Tracing the interface between a nanobody and a bacterial DUF448 protein

The target, a bacterial DUF448 domain-containing protein or one domain of it, had this sequence: MSMKRAVPVRLCIGCGGRDAQSRLLRFTVGAGGTLMPGSGNGRGGYLHPQRRCVQAFATARTRFVRSLGVVVSREMRERYATLLEHSATLLP

The starting nanobody, numbered sequentially rather than by an antibody scheme, was this: QVQLQESGGGLVQAGGSLRLSCAASGRTFSRYIMGWFRQAPGKEREFVAAVSSNGGVSYNADSVKGRFTISRDNAKNTVSLQMNSLKPEDTAVYYCAAFLISYRRGGTKQYWGQGTQVTVSS

A model of the two together, with the target as the first chain:
């Protein structure tokens, strides 16, 4: 309570900007390259909860997203982005 | 917290159909992204299908495309998986999952049911 903790800073994989982890949506990559919201075992990434960041991630070139360390196809990224856009999770 | 309870699993012949259901307890069901996952012995849990919180968008894993359909009923707090043209490779424990993303607290909450066994005999 009284002890301050440094808030981790992460890169948004959509826009490339740095931000406090608490302001980013976390996802993990499961078997077969499927994206799941939240924390889990395995590799993951972070996105601002803004449409432009989610869309930038969905349309990014494959080379750009290889920093995740796993194969995440454009199709899987587009499916995840669309899922988020139709949920009450994104800011305008 | 939300609790999830799957039902509808069982033994079915190849080519047959099953309908899985997942009942969610608690408020705010309409804020969750809902999904179905499955896990066969010795394999990692794999994605099967997901549906947006408003029900407007859904998609399936390629392995079940055209055979499985996810749907949700926000008035009844349920999500379902209609499984048609079942194959022996669909044999697995099927899990219902709920995902809630919180802007203000940073991070995503995820909740899992206990699973229901589906066995497809050849």
């Amino acid at each position: 309570m009284s002890m301050k903790r440094a808030v981790p800073v992460r890169l948004c994989i959509g826009c490339g900007g740095r931000d406090a982890q608490s302001r980013l949506l976390r996802f993990t990559v499961g078997a077969g390259g499927t994206l799941m919201p939240g924390s889990g075992n395995g590799r993951g990434g972070y996105l601002h909860p803004q449409r432009r960041c989610v869309q930038a991630f969905a349309t990014a070139r494959t080379r750009f997203v290889r920093s995740l360390g796993v194969v995440v196809s454009r199709e899987m990224r587009e499916r995840y982005a669309t899922l988020l856009e139709h949920s009450a999770t994104l800011l305008p | 917290q939300v609790q999830l309870q799957e039902s509808g699993g069982g033994l079915v012949q190849a080519g047959g159909s099953l309908r899985l259901s997942c009942a969610a307890s608690g408020r705010t069901f309409s804020r969750y992204i809902m999904g179905w996952f499955r896990q066969a012995p010795g394999k990692e849990r794999e994605f099967v299908a997901a549906v947006s919180s408003n029900g407007g968008v859904s998609y399936n894993a390629d392995s079940v495309k055209g055979r499985f359909t996810i749907s949700r009923d926000n008035a009844k707090n349920t999500v379902s998986l209609q499984m048609n043209s079942l194959k022996p490779e669909d044999t697995a424990v099927y899990y219902c999952a709920a995902f809630l993303i919180s802007y203000r607290r940073g991070g995503t909450k995820q909740y899992w049911g206990q699973g229901t066994q589906v066995t497809v005999s050849s």

The site centred on the target's C-terminal helix, around Leu83, His86 and Ser87, and extended to the tail after it and the strands carrying Leu25 and Pro37. The binder's CDR1 and CDR2 lay against the helix, while CDR3 reached the strands and tail. No affinity was measured, and every structure and outcome here was computed. Each step was compared with the baseline, the best design up to that point.

The first step, G106L in CDR3, left predicted binding about the same. Glycine had only grazed the target's Ser22, whereas leucine lay against Ser22 through Leu25 and Pro49. The extra contact brought no clear benefit, and the mutation was set aside.

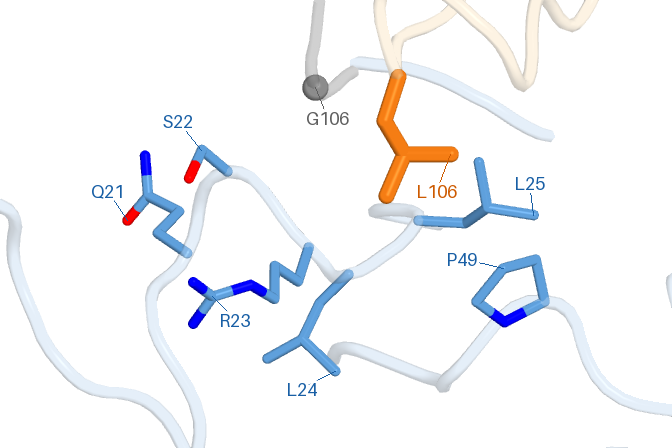
G106L near target residues Gln21 to Leu25 and Pro49, with the old side chain gray, the new one orange and the target's residues blue. In every panel, a dashed line is a polar contact in that particular model; some don't hold up in repeat predictions, and the text doesn't count them.

I33N, in CDR1, was predicted to impair binding severely. Isoleucine had rested on the target's Leu83 and Ser87, and with asparagine no reliable complex emerged. A polar amide was probably a poor substitute for hydrocarbon against that leucine.

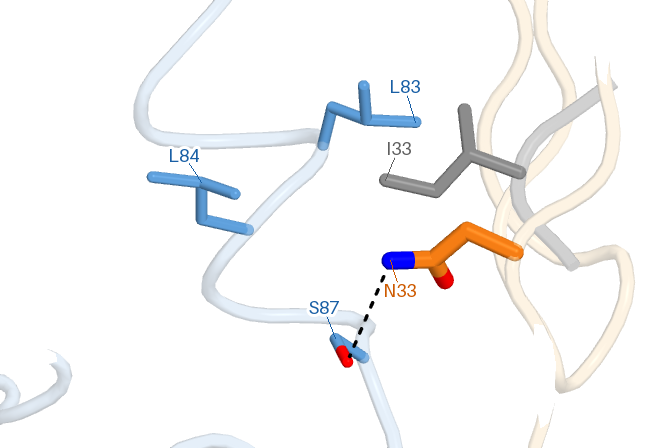
I33N with target residues Leu83, Leu84 and Ser87.

With T108I, in CDR3, the design came out level in the prediction. Threonine had just brushed the target's Arg26, while isoleucine reached Leu25, Pro37 and Gly38. That surface accepted a nonpolar group without evident reward, so threonine stayed.

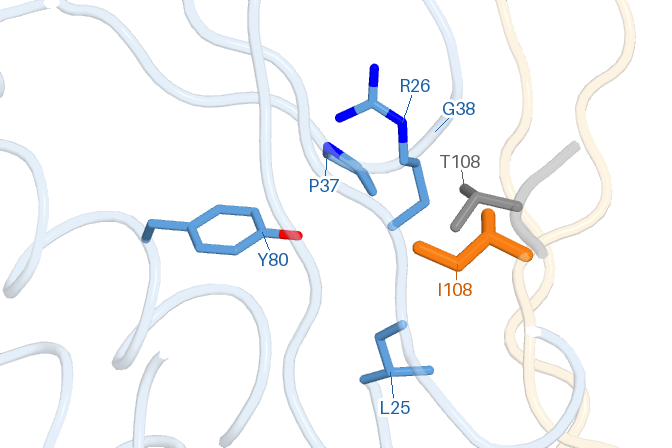
T108I with target residues Leu25, Arg26, Pro37, Gly38 and Tyr80.

G56Y, in CDR2, underperformed in silico. Where glycine had scarcely met the target's His86, tyrosine covered Thr82, Leu83 and His86. However, the binder's Ser53 lost its packing and backbone hydrogen bond with target Ser87, suggesting that the ring displaced the loop.

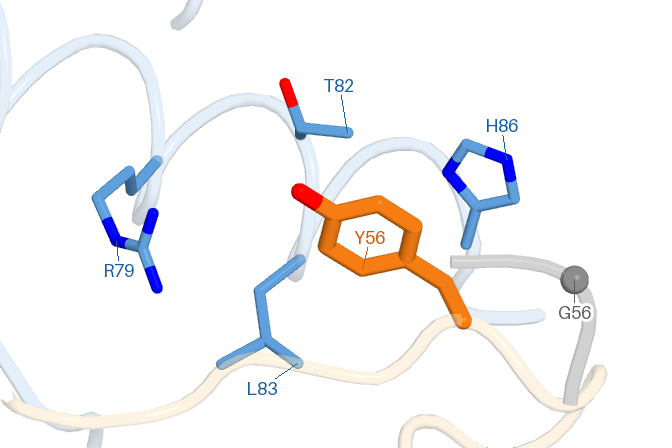
G56Y with target residues Arg79, Thr82, Leu83 and His86.

The triple mutation S52F/S53D/F99Y came out far behind in the prediction, with no dependable binding pose. In the baseline, the two CDR2 serines had hydrogen-bonded to the target's His86 to Ala88 stretch, and Phe99 in CDR3 had touched target Pro37. Bulk or charge at the helix end may have been disruptive, but the mutations could not be separated.

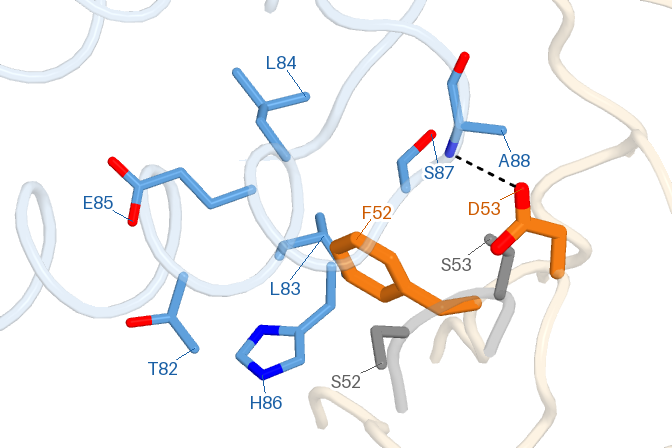
S52F and S53D with target residues Thr82 to Ala88.

I33N/A50F/V57F was expected to reduce affinity. In CDR2, Phe50 extended alanine's contact with target Leu83 to Met36 and Pro37, and Phe57 spread along the helix to Arg79. Yet Asn33 hardly reached the target, and the binder's Ser53 again let go of Ser87. The rings may have partly offset I33N, which had fared worse alone.

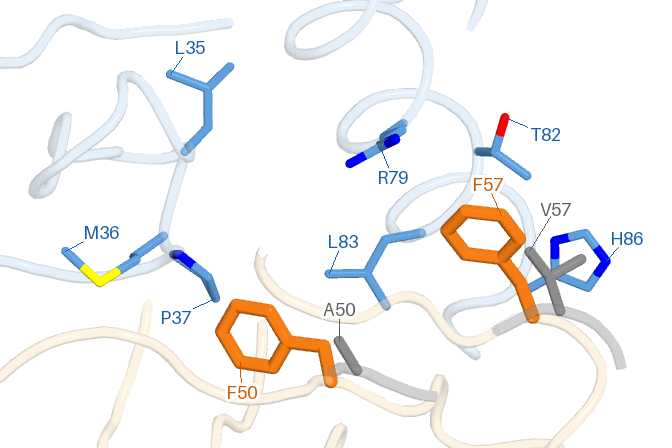
V57F and A50F with target residues Leu35 to Pro37, Arg79, Thr82, Leu83 and His86.

S52N also underperformed in silico. Asparagine still touched the target's His86, but lacked serine's hydrogen bond to that backbone and its contact with Leu83. The binder's Ile33 and Ser53 both lost contact with target Ser87, so even a modest enlargement seemed to unsettle the neighbours.

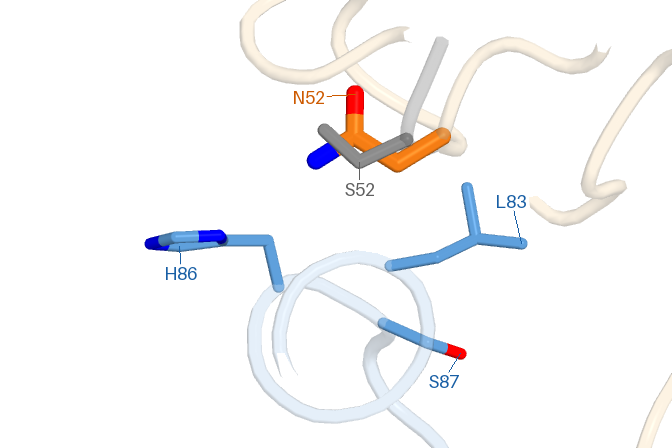
S52N with target residues Leu83, His86 and Ser87.

A50L was predicted to improve binding and became the baseline. Alanine had touched the target's Leu83, whereas leucine reached across to Met36 and Pro37. The binder's Ile33 also gained Pro37, Asn54 added a hydrogen bond to target His86, and Ser53 swapped its bond to the Ala88 backbone for one to the Ser87 backbone. The longer side chain plausibly filled nonpolar space while leaving CDR2 seated.

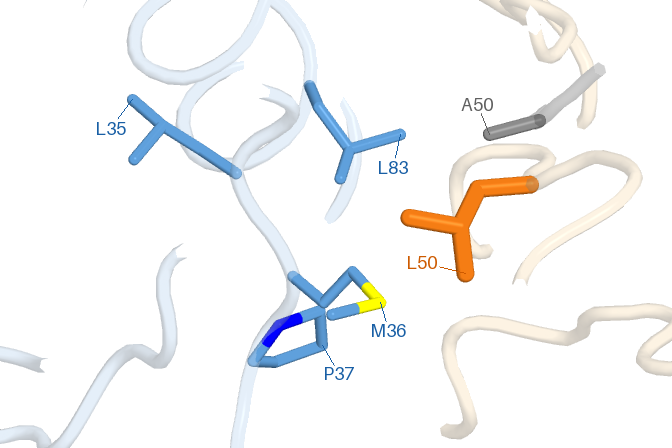
A50L with target residues Leu35, Met36, Pro37 and Leu83.

F99W made little difference to predicted affinity and was not kept. Tryptophan preserved the contact with target Pro37 and added a hydrogen bond to its backbone. Meanwhile the binder's Ile33 lost Pro37, and Leu50 shifted from Met36 and Pro37 to Leu83, so gains and losses may have cancelled.

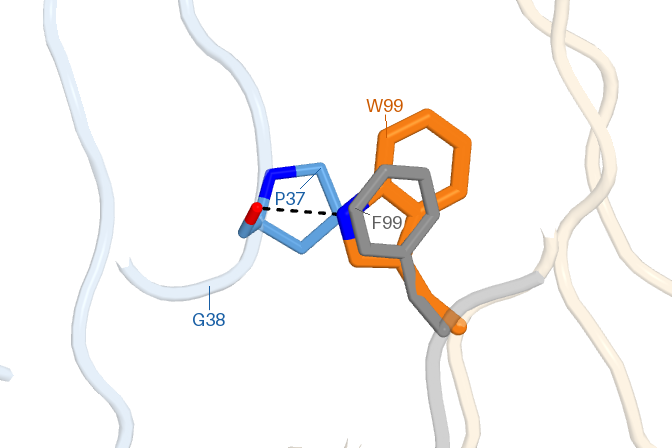
F99W with target residues Pro37 and Gly38.

N54S/V57L/F99Y came out behind in the prediction. Asn54 had been hydrogen-bonded to the target's His86 through both backbone and side chain, but serine only skimmed it. Leu57 lost His86 as well, while Tyr99 added target Gly38. A looser hold on the histidine was a plausible cause, though no mutation was isolated.

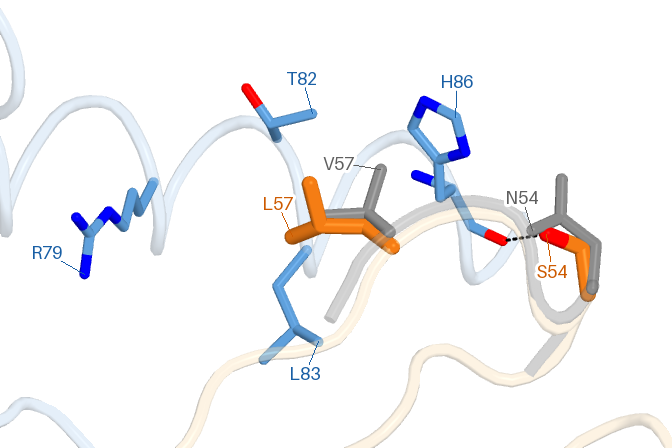
V57L and N54S with target residues Arg79, Thr82, Leu83 and His86.

Y103I, in CDR3, outperformed the baseline in silico and was carried forward. Tyrosine had lain against the target's Pro49, Ala88, Thr89 and Leu91, and isoleucine traded Thr89 for Leu90. A compact aliphatic group probably fitted this leucine-rich tail better than a long ring with a polar tip.

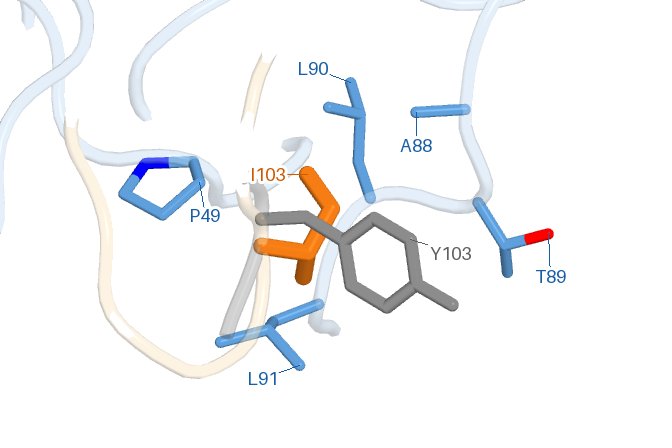
Y103I with target residues Pro49 and Ala88 to Leu91.

Next door, S102F left expected affinity essentially unchanged and was not adopted. Serine and phenylalanine alike made only glancing contact with the target's Leu25, so the ring apparently had little to bury itself against.

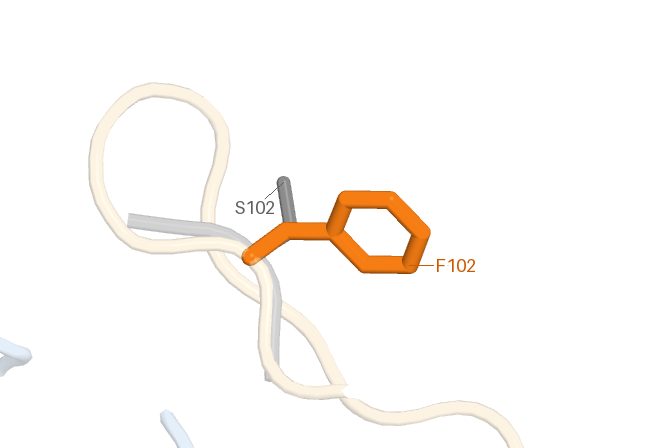
S102F, with no target residue close enough to be drawn.

Q110R, in CDR3, was predicted to impair binding. Arginine kept glutamine's hydrogen bond to the backbone of target Ser39 but no longer packed against that residue. Elsewhere, the binder's Leu50 lost target Pro37, Ile101 lost Ala88, and Gly107 lost a backbone bond to Ser22. The longer, charged side chain may have shifted the fit.

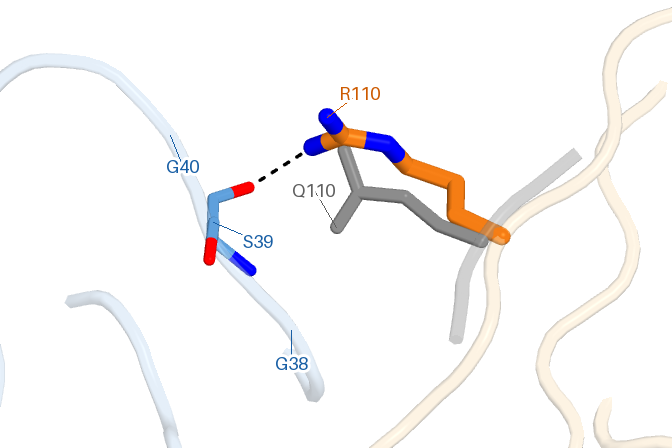
Q110R with target residues Gly38, Ser39 and Gly40.

S52V was expected to reduce affinity sharply. Valine touched the target's His86 much as serine had, but the binder's Ser53 lost hydrogen bonds to His86 and Ser87. As with asparagine, the damage showed in a neighbour, hinting that position 52 had little spare room.

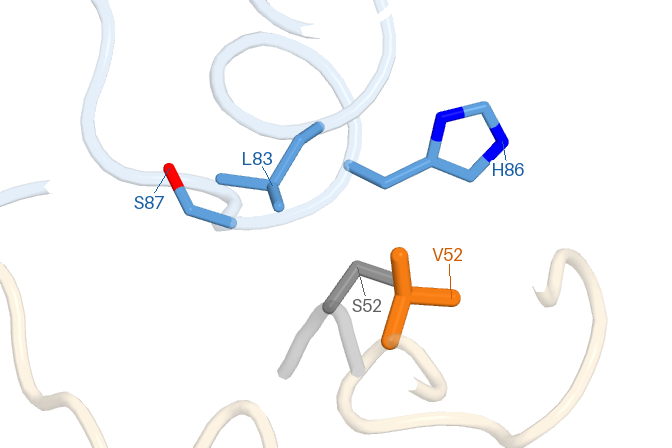
S52V with target residues Leu83, His86 and Ser87.

L50Y/S102F/T108V came out ahead in the prediction and became the baseline. Tyr50 gave up the target's Met36, but spanned Pro37 and Leu83 and hydrogen-bonded to the Leu35 backbone. Val108 exchanged threonine's bond to the target's Arg26 backbone for contact with Leu25 and Pro37, while Phe102 remained peripheral. The binder's Ile101 also gained target Leu84, and Gln110 bonded to the Pro37 backbone. Since S102F alone had been neutral, positions 50 and 108 were the likelier contributors, though neither could be credited individually.

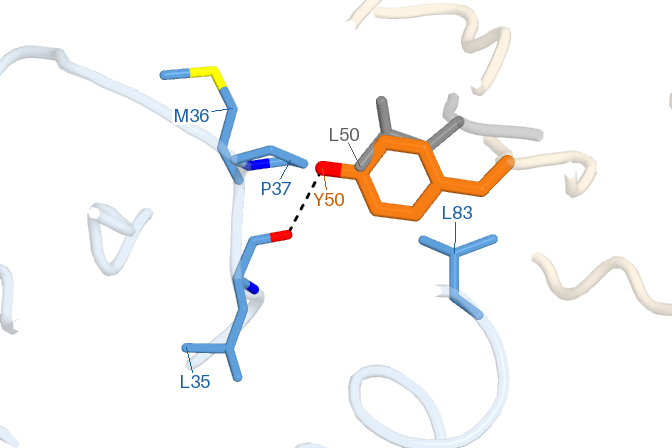
L50Y with target residues Leu35, Met36, Pro37 and Leu83.

S53A/I101W/Q110D underperformed by a wide margin in silico. Alanine kept the backbone bond to target Ser87 but lacked serine's hydroxyl bond. Trp101, in CDR3, added target Pro37 and Thr89 to isoleucine's Leu25 and Leu84. Asp110 bonded to target Ser39 but lost glutamine's bonds to the Pro37 and Ser39 backbone. Lost polar contacts, crowding by tryptophan, or both could have been responsible.

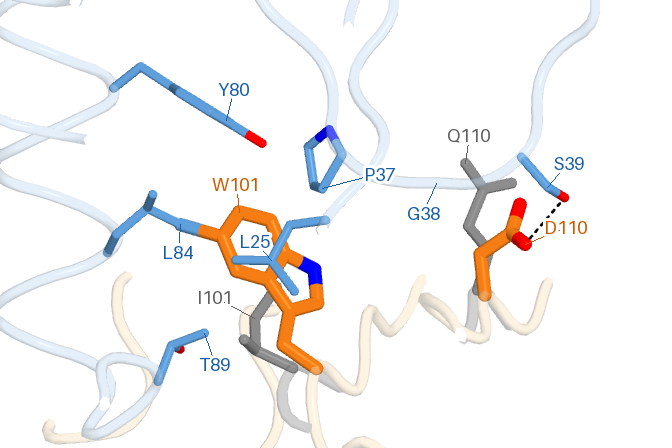
I101W and Q110D with target residues Leu25, Pro37 to Ser39, Tyr80, Leu84 and Thr89.

S53E/I103M/G106N was predicted to weaken binding. Glu53 still bonded to target Ser87, but the binder's Asn54 lost its bonds to the His86 backbone. Neither Met103 nor Asn106 held a lasting contact, so isoleucine's grip on the target's tail was gone. The binder's Asp62 gained a salt bridge to target Arg79, though close to the like-charged Glu75. The pose appeared to have shifted, with no single mutation clearly responsible.

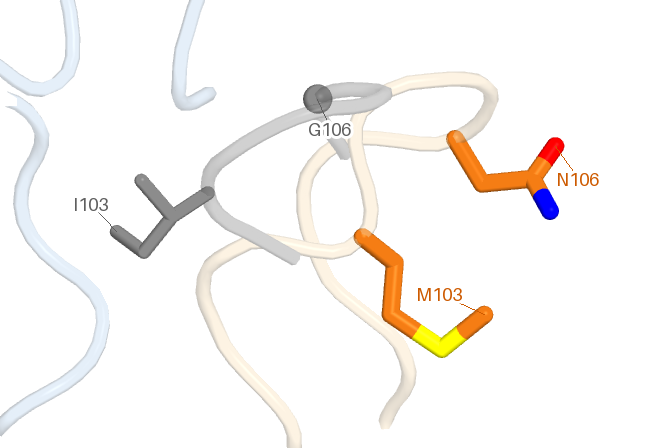
I103M and G106N, with the old binder laid onto the new pose and no target residue close enough to be drawn.

I33S/S52D/V108A fell far behind in the prediction and yielded no trustworthy complex. It removed nonpolar bulk that had faced the target's Leu83, Leu25 and Pro37, and put a charge where Ser52 had met His86. The result echoed the earlier losses at positions 33 and 52 without distinguishing between them.

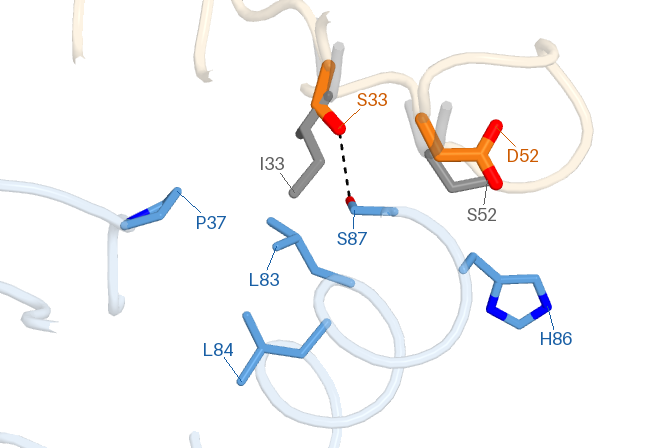
I33S and S52D with target residues Pro37, Leu83, Leu84, His86 and Ser87.

S52L was expected to reduce affinity greatly. Leucine added target Leu83 to serine's contact with His86, but the binder's Tyr50 lost Pro37 and its bond to Leu35. As with asparagine and valine, Ser53 lost its backbone bond to target Ser87. Polar or not, a larger residue here seemed to push CDR2 out of place.

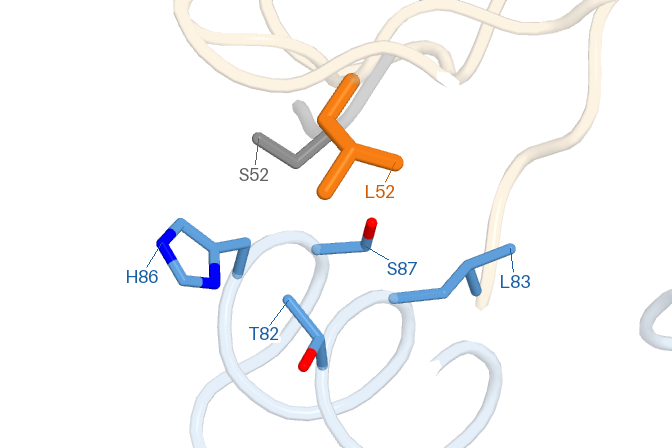
S52L with target residues Thr82, Leu83, His86 and Ser87.

The best design overall therefore carried A50Y/S102F/Y103I/T108V. It far outperformed the starting nanobody in silico, and its interface was predicted with confidence.

Its sequence was this: QVQLQESGGGLVQAGGSLRLSCAASGRTFSRYIMGWFRQAPGKEREFVAYVSSNGGVSYNADSVKGRFTISRDNAKNTVSLQMNSLKPEDTAVYYCAAFLIFIRRGGVKQYWGQGTQVTVSS

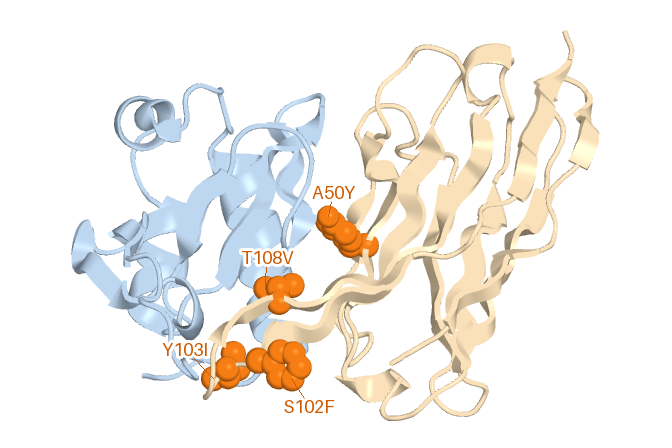
The whole final complex, with the target pale blue, the binder pale orange and the side chains that differ from the start as orange spheres.

For this target, the predictions favored a close polar fit at the end of its helix, flanked by nonpolar packing. That meant a small serine at binder position 52, with Ser53 and Asn54 hydrogen-bonded to the target's Ser87 and His86. Around them, the predictions favored hydrophobic Ile33 against target Leu83, leucine or tyrosine at 50 reaching Pro37, and compact Ile103 against the tail. Along the target's Leu25 and Pro37 to Ser39, the best design used Phe99, Ile101, Val108 and a neutral, hydrogen-bonding Gln110, while positions 102 and 106 appeared more forgiving.

The choices to avoid, by the same predictions, were a larger residue at 52, a polar one at 33, tyrosine at 56 and a charge at 110. Added contact did not pay when it came at the expense of CDR2's hydrogen bonds to the target's helix.